The target is a bacterial PilZ domain-containing protein.

Target sequence: MGEMTQSLEISGVLVNENADSIPCKLVHVSEKGYLEIYTLDPVALGSRFQLVIQTPKIRTGLKVTSVRELGDSYHVEALPEESAMSIKAKIVEQKVRGFLK

Starting minibinder: NSLFIELQRDFIRLQKLFAEIMKRFREEDDDDDDDDDDDRRKIEFLREAFLFLKEEYERIMESLENGETDEEELEEQAKPLRHIIRLLIKALQ

This is the structural model for those sequences.
Amino acid sequence: MGEMTQSLEISGVLVNENADSIPCKLVHVSEKGYLEIYTLDPVALGSRFQLVIQTPKIRTGLKVTSVRELGDSYHVEALPEESAMSIKAKIVEQKVRGFLK
Amino acid sequence: NSLFIELQRDFIRLQKLFAEIMKRFREEDDDDDDDDDDDRRKIEFLREAFLFLKEEYERIMESLENGETDEEELEEQAKPLRHIIRLLIKALQ
């Protein structure tokens, strides 16, 4: 069990230029500036998407830099156009606001 | 300048509040404490939030001291950090 790295489970979608969407979960925001994302659908290395998350509200372009198949799912690393730390700050702020309620 | 001084003051206040809360939580072994998982999740969230804020605070202050990053750029990083710190202080008072 143990304390793993600060894992997230934030639902969103990856939208390509053809408006096709792929459900995803944002699971980590790396200190190196990339996002770690899980999908159930295959994602091509080097492809570009718009990441759309409703809560907290995030919309940013991504470029896929790594894809790893994990049985029936895919672990994706991608570089966001919005700063990864800005994205993490939005996530932390949303959690703090929920904590206040 | 004054933004960084205010950030430091707010972080120290948060650090003090966090330490007090963690001490009370570590007064574990409440005989009848069948606390639901909700309290445990809140403490885990608080720890994660504090560690994120601490790491970002330390990075900003080290960069400021070393002069490696433009001060205006550090100000733009410090503003949202301070905002979150102040929200958390309010929640913990």

All structures and effects on binding described here come from computation, and none has been measured.

The first variant carries I84A in binder helix 3 and underperforms the starting design in silico, so that design remains the reference (the best so far). The substitution removes most of a branched hydrophobic side chain. Neither design is placed reliably on the target, so contacts cannot explain the drop.

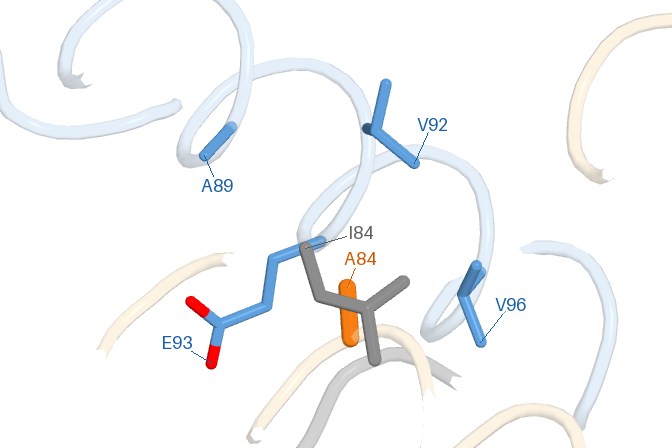
I84A with target Ala89, Val92, Glu93 and Val96; close-ups show the old side chain in gray, the new one in orange and target residues in blue. Only one of the repeated predictions is pictured each time, with dashes for its possible hydrogen bonds; some don't hold up in repeat predictions, and the text doesn't count them.

L87T, a turn further along helix 3, also underperforms. Threonine is smaller, more polar and less suited to a helix than leucine, but with the docking still uncertain, the cause remains open.

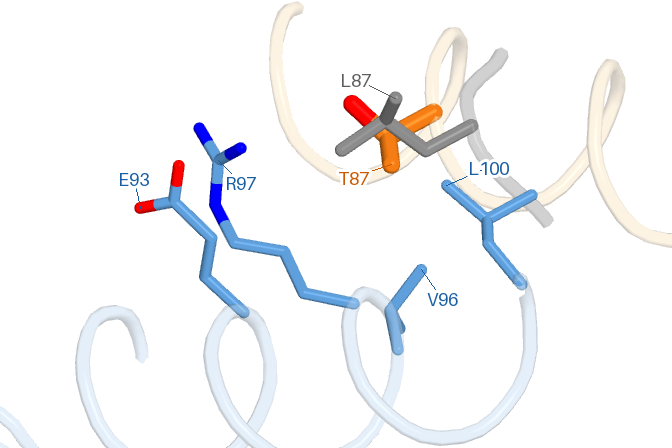
L87T with target Glu93, Val96, Arg97 and Leu100.

With E56D in helix 2, the binder underperforms the reference. The negative charge is kept on a shorter side chain, and there is no dependable complex to show whether the lost reach matters.

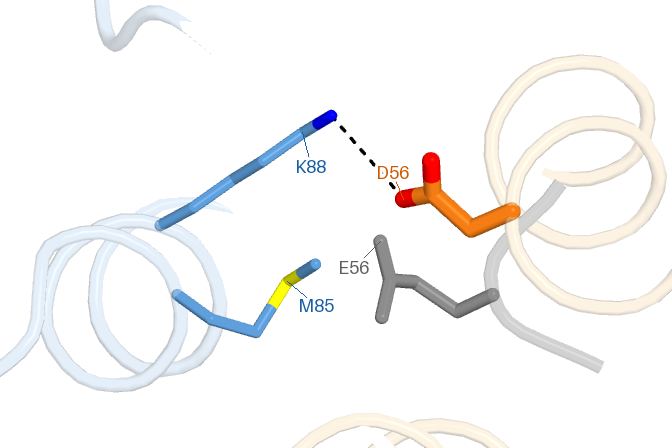
E56D with target Met85 and Lys88.

F45P in helix 2 comes out about level with the reference and is not kept. Proline removes an aromatic ring and tends to disrupt a helix, but a design with no settled binding mode may have little to lose.

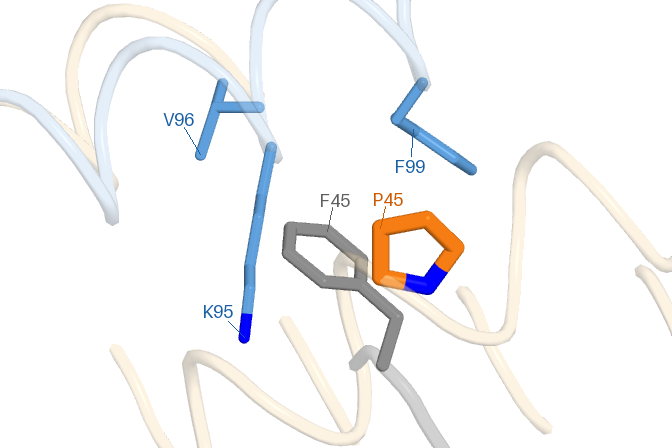
F45P with target Lys95, Val96 and Phe99.

P80A in helix 3 outperforms the starting design in silico and becomes the reference. The binder now takes up a well-defined position, with Ala80 just grazing target Ala89. So light a contact suggests that the benefit comes from the backbone: alanine restores the amide hydrogen that proline lacks and may let helix 3 form more regularly.

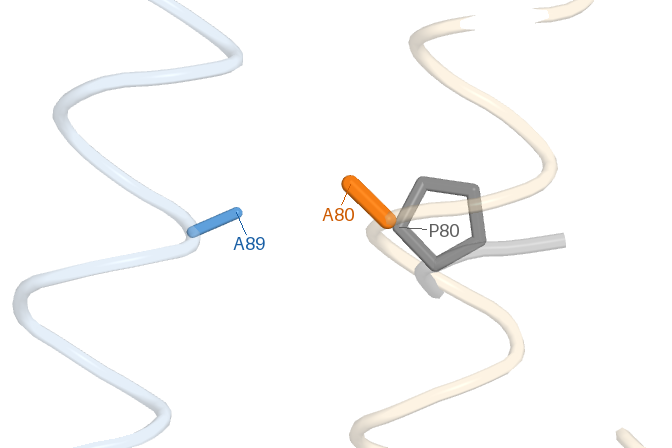
P80A with target Ala89.

L51A/I84L, spanning helices 2 and 3, underperforms by a wide margin. In the reference, binder Ile84 rests against target Ala89, Val92 and Glu93, while Leu51 has no consistent partner on the target. The variant no longer docks reliably. Trimming Leu51 might weaken the binder's own fold, but the effects of the two substitutions cannot be separated.

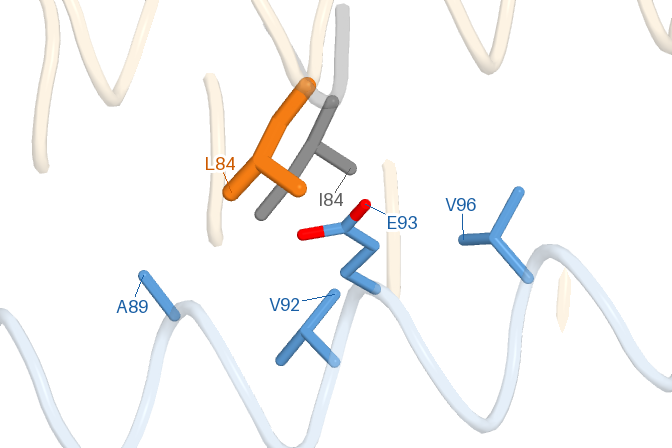
I84L with target Ala89, Val92, Glu93 and Val96.

The helix 2 variant K42F heavily underperforms the reference. Binder Lys42 lies against target Phe99, and although phenylalanine could in principle pair with that ring, the binder's placement becomes uncertain. The site may suit lysine's flexible hydrocarbon stem and water-facing charge better than a rigid ring.

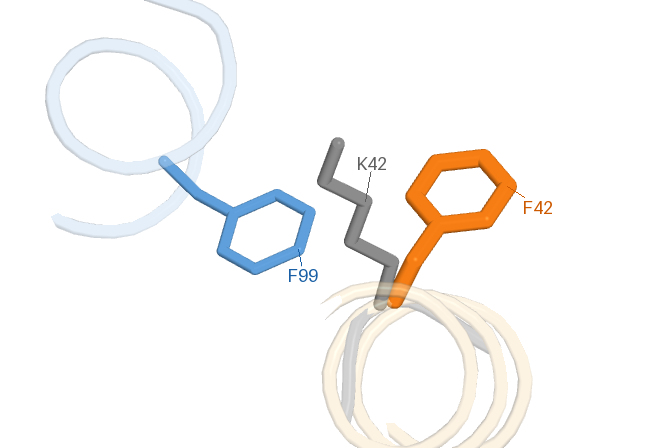
K42F, overlaid on the earlier design's pose, with target Phe99.

F45L in helix 2 underperforms in silico. Binder Phe45 nestles among target Met4, Lys95, Val96 and Phe99, and with leucine the complex is no longer well defined. The smaller side chain probably fits this largely nonpolar patch less well.

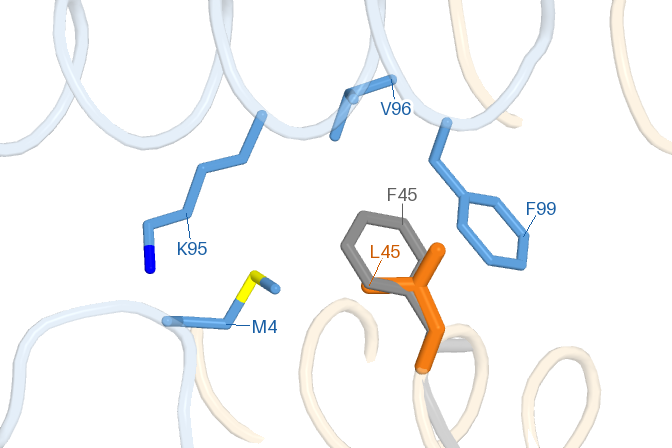
F45L, overlaid on the earlier design's pose, with target Met4, Lys95, Val96 and Phe99.

Q77D in helix 3 outperforms the reference and is carried forward. Both the old and new side chains lie against target Met85, while further along the helix binder Leu87 gains a contact with target Leu100. The shorter, acidic residue may help the helix seat itself, though the local contact does not explain the gain.

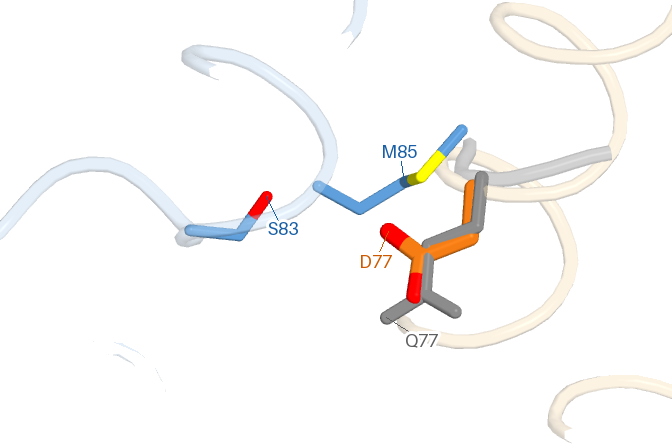
Q77D with target Ser83 and Met85.

R41A in helix 2 makes no appreciable difference and is not adopted. Neither arginine nor alanine engages the target consistently in these models, which fits the neutral result.

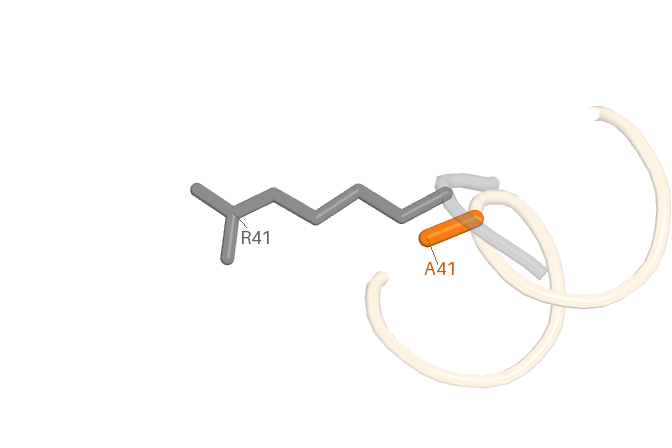
R41A, with no target residue near enough to be drawn.

The variant with L81P in helix 3 underperforms. Binder Leu81 contacts target Met85, whereas proline meets Ala89. Binder Phe52 shifts from target Met4 to Ala89, and binder Ile84 picks up target Glu93 and Val96. Binder Leu87 loses target Val96, and the salt bridge from binder Glu56 to target Lys88 breaks. Proline probably distorts the helix, at a cost the new contacts do not repay.

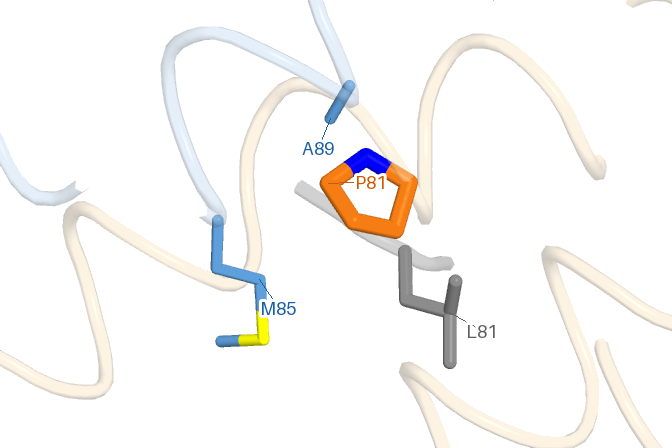
L81P with target Met85 and Ala89.

E71L in helix 3 performs on a par with the reference, which stays unchanged. Neither side chain has a lasting contact with the target. Binder Phe52 loses target Thr5 and binder Leu87 loses target Leu100, apparently at little cost.

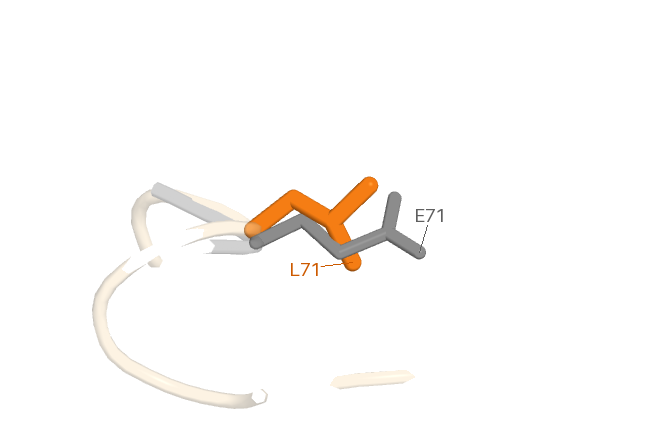
E71L, with no target residue near enough to be drawn.

Together, the helix 2 substitutions L46H/E48Q underperform in silico. Binder Leu46 sits against target Phe99, which histidine only brushes. Gln48 keeps the glutamate's contacts with target Glu3 and Met4 and adds a hydrogen bond to the Glu3 backbone. Weaker hydrophobic packing may outweigh that bond, but neither substitution is tested alone.

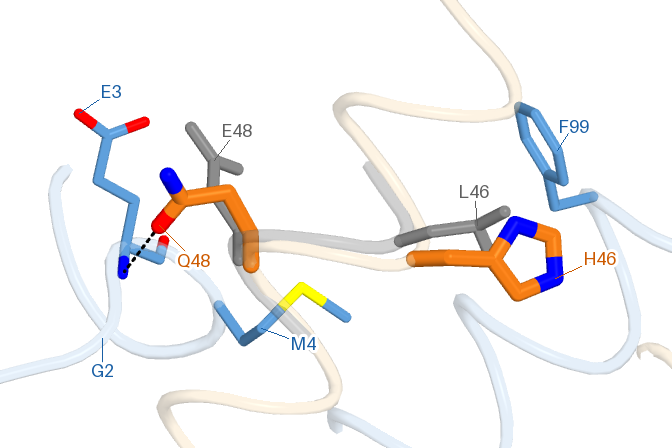
L46H/E48Q with target Gly2, Glu3, Met4 and Phe99.

I84L/L87F in helix 3 outperforms the reference, and both substitutions are kept. Leu84 retains target Ala89 and Val92 and adds Glu93. Phe87 retains target Val96 and Arg97 and exchanges Leu100 for Glu93. Elsewhere, binder Ala80 gains target Ser86 and binder Ala91 loses target Leu100. The pair may cover the target helix more snugly, including the nonpolar stems of its charged residues. Neither earns the credit alone, though I84L is evidently tolerated here, despite the result of L51A/I84L.

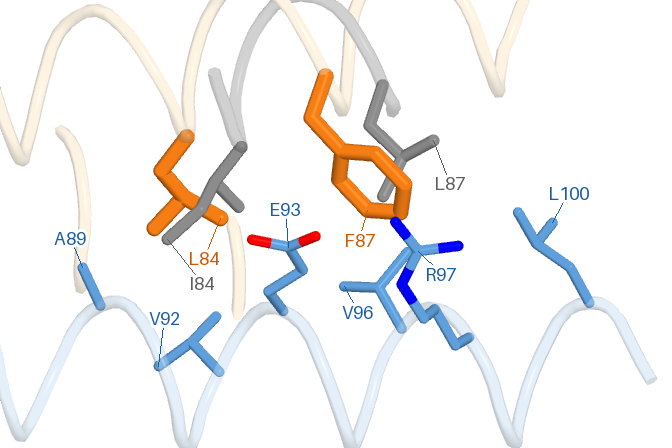
I84L/L87F with target Ala89, Val92, Glu93, Val96, Arg97 and Leu100.

E56H in helix 2 roughly matches the new reference and is left out. Histidine keeps the contact with target Met85 but gives up the salt bridge to Lys88. Binder Arg59 pairs with target Glu31 while approaching the like charge of Lys88, and binder Phe52 moves from target Met85 to Ala89. These changes may cancel, or the original bridge may contribute little.

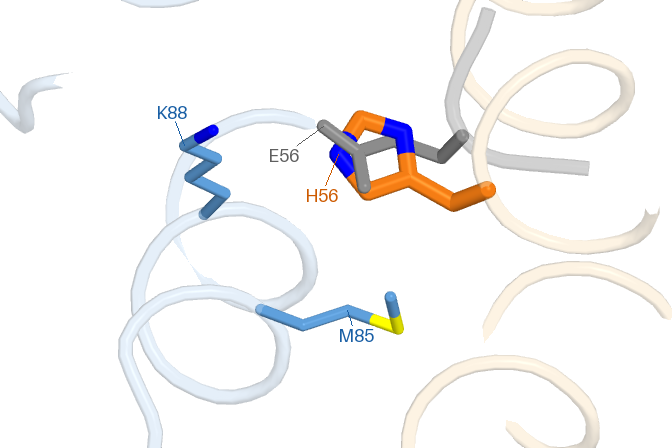
E56H with target Met85 and Lys88.

F45M/D77E, in helices 2 and 3, leaves performance about the same and is not retained. Met45 reaches the same target residues as phenylalanine (Met4, Lys95, Val96 and Phe99), perhaps because it is longer and more pliable than leucine. Glu77 stays against target Met85. Binder Glu76 gains a hydrogen bond to the backbone of target Ser83, binder Phe52 trades target Met85 for Ala89, and binder Glu56 loses its bridge to target Lys88. The two substitutions could also be offsetting each other.

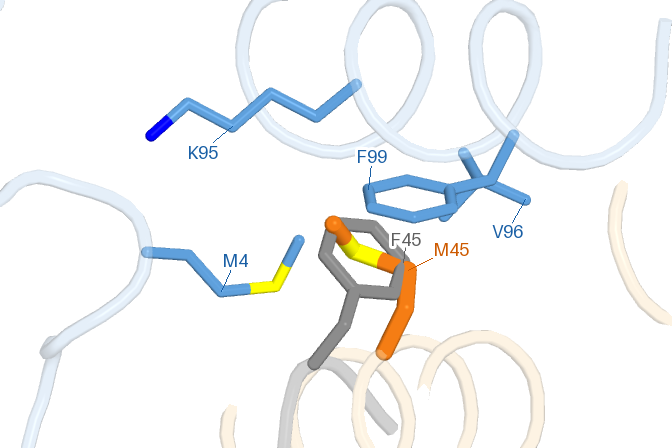
F45M with target Met4, Lys95, Val96 and Phe99.

With E55P in helix 2, the binder outperforms the reference in silico and replaces it. Glu55 touches target Met1, whereas proline has no persistent target contact. Along the same helix, Lys42 moves from target Phe99 to Leu100, Leu46 gains target Val96, and Phe52 moves from target Met85 to Ala89. Proline may bend helix 2 into a better fit, an indirect effect that the contacts suggest but do not establish.

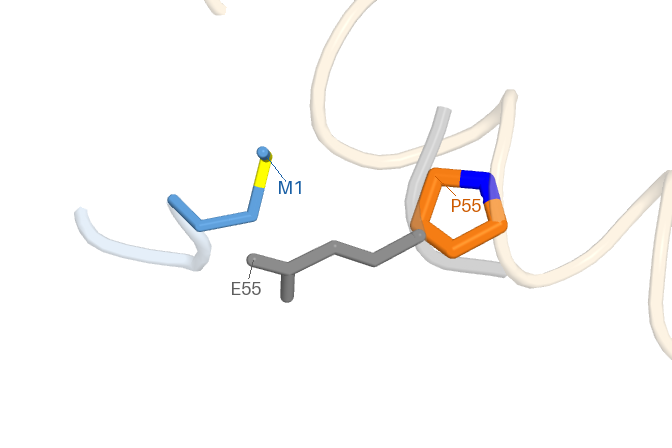
E55P with target Met1.

The best design overall carries E55P/Q77D/P80A/I84L/L87F. It far outperforms the starting design in silico and has a confidently predicted interface.

Final sequence: NSLFIELQRDFIRLQKLFAEIMKRFREEDDDDDDDDDDDRRKIEFLREAFLFLKPEYERIMESLENGETDEEELEEDAKALRHLIRFLIKALQ

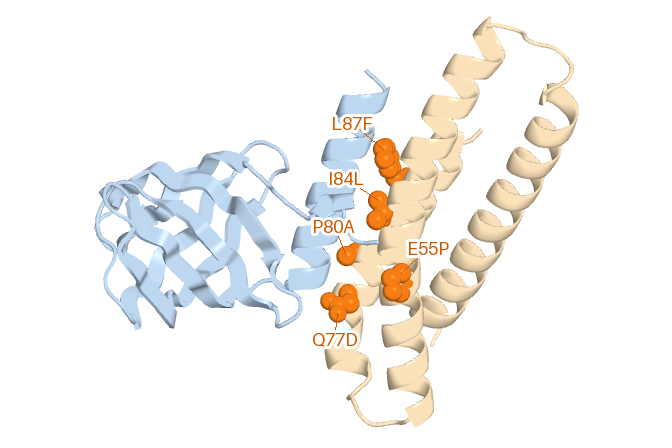
The whole final complex, with the target in pale blue, the binder in pale orange and side chains that differ from the start as orange spheres.

The predictions favor a binder that lays two helices along the mostly nonpolar target surface running from Met85 through Ala89, Val92 and Val96 to Phe99 and Leu100, together with Met4. On binder helix 2, they favor a large hydrophobic residue at position 45, either phenylalanine or possibly methionine. It is supported by Leu46 against target Val96, Ala49 against Met4, and Phe52 across Lys88, Ala89 and Val92, with flexible Lys42 beside target Leu100.

On binder helix 3, the preferred set is a small Ala80 by target Ser86, Leu81 against Met85, and Leu84 with aromatic Phe87 covering the target from Ala89 to Arg97. Polar contacts border this core in the final model: binder Glu76 and Asp77 hydrogen-bond to target Ser83, and binder His83 to target Glu93. A salt bridge to target Lys88 appears dispensable.

The predictions disfavor proline at binder positions 80 and 81, although they favor it at 55, so its effect depends on where it sits. They also argue against phenylalanine at 42, leucine at 45, and the pairs L51A/I84L and L46H/E48Q. Shortening side chains through I84A, L87T or E56D looks unfavorable too, though that evidence comes from designs with no reliable placement on the target.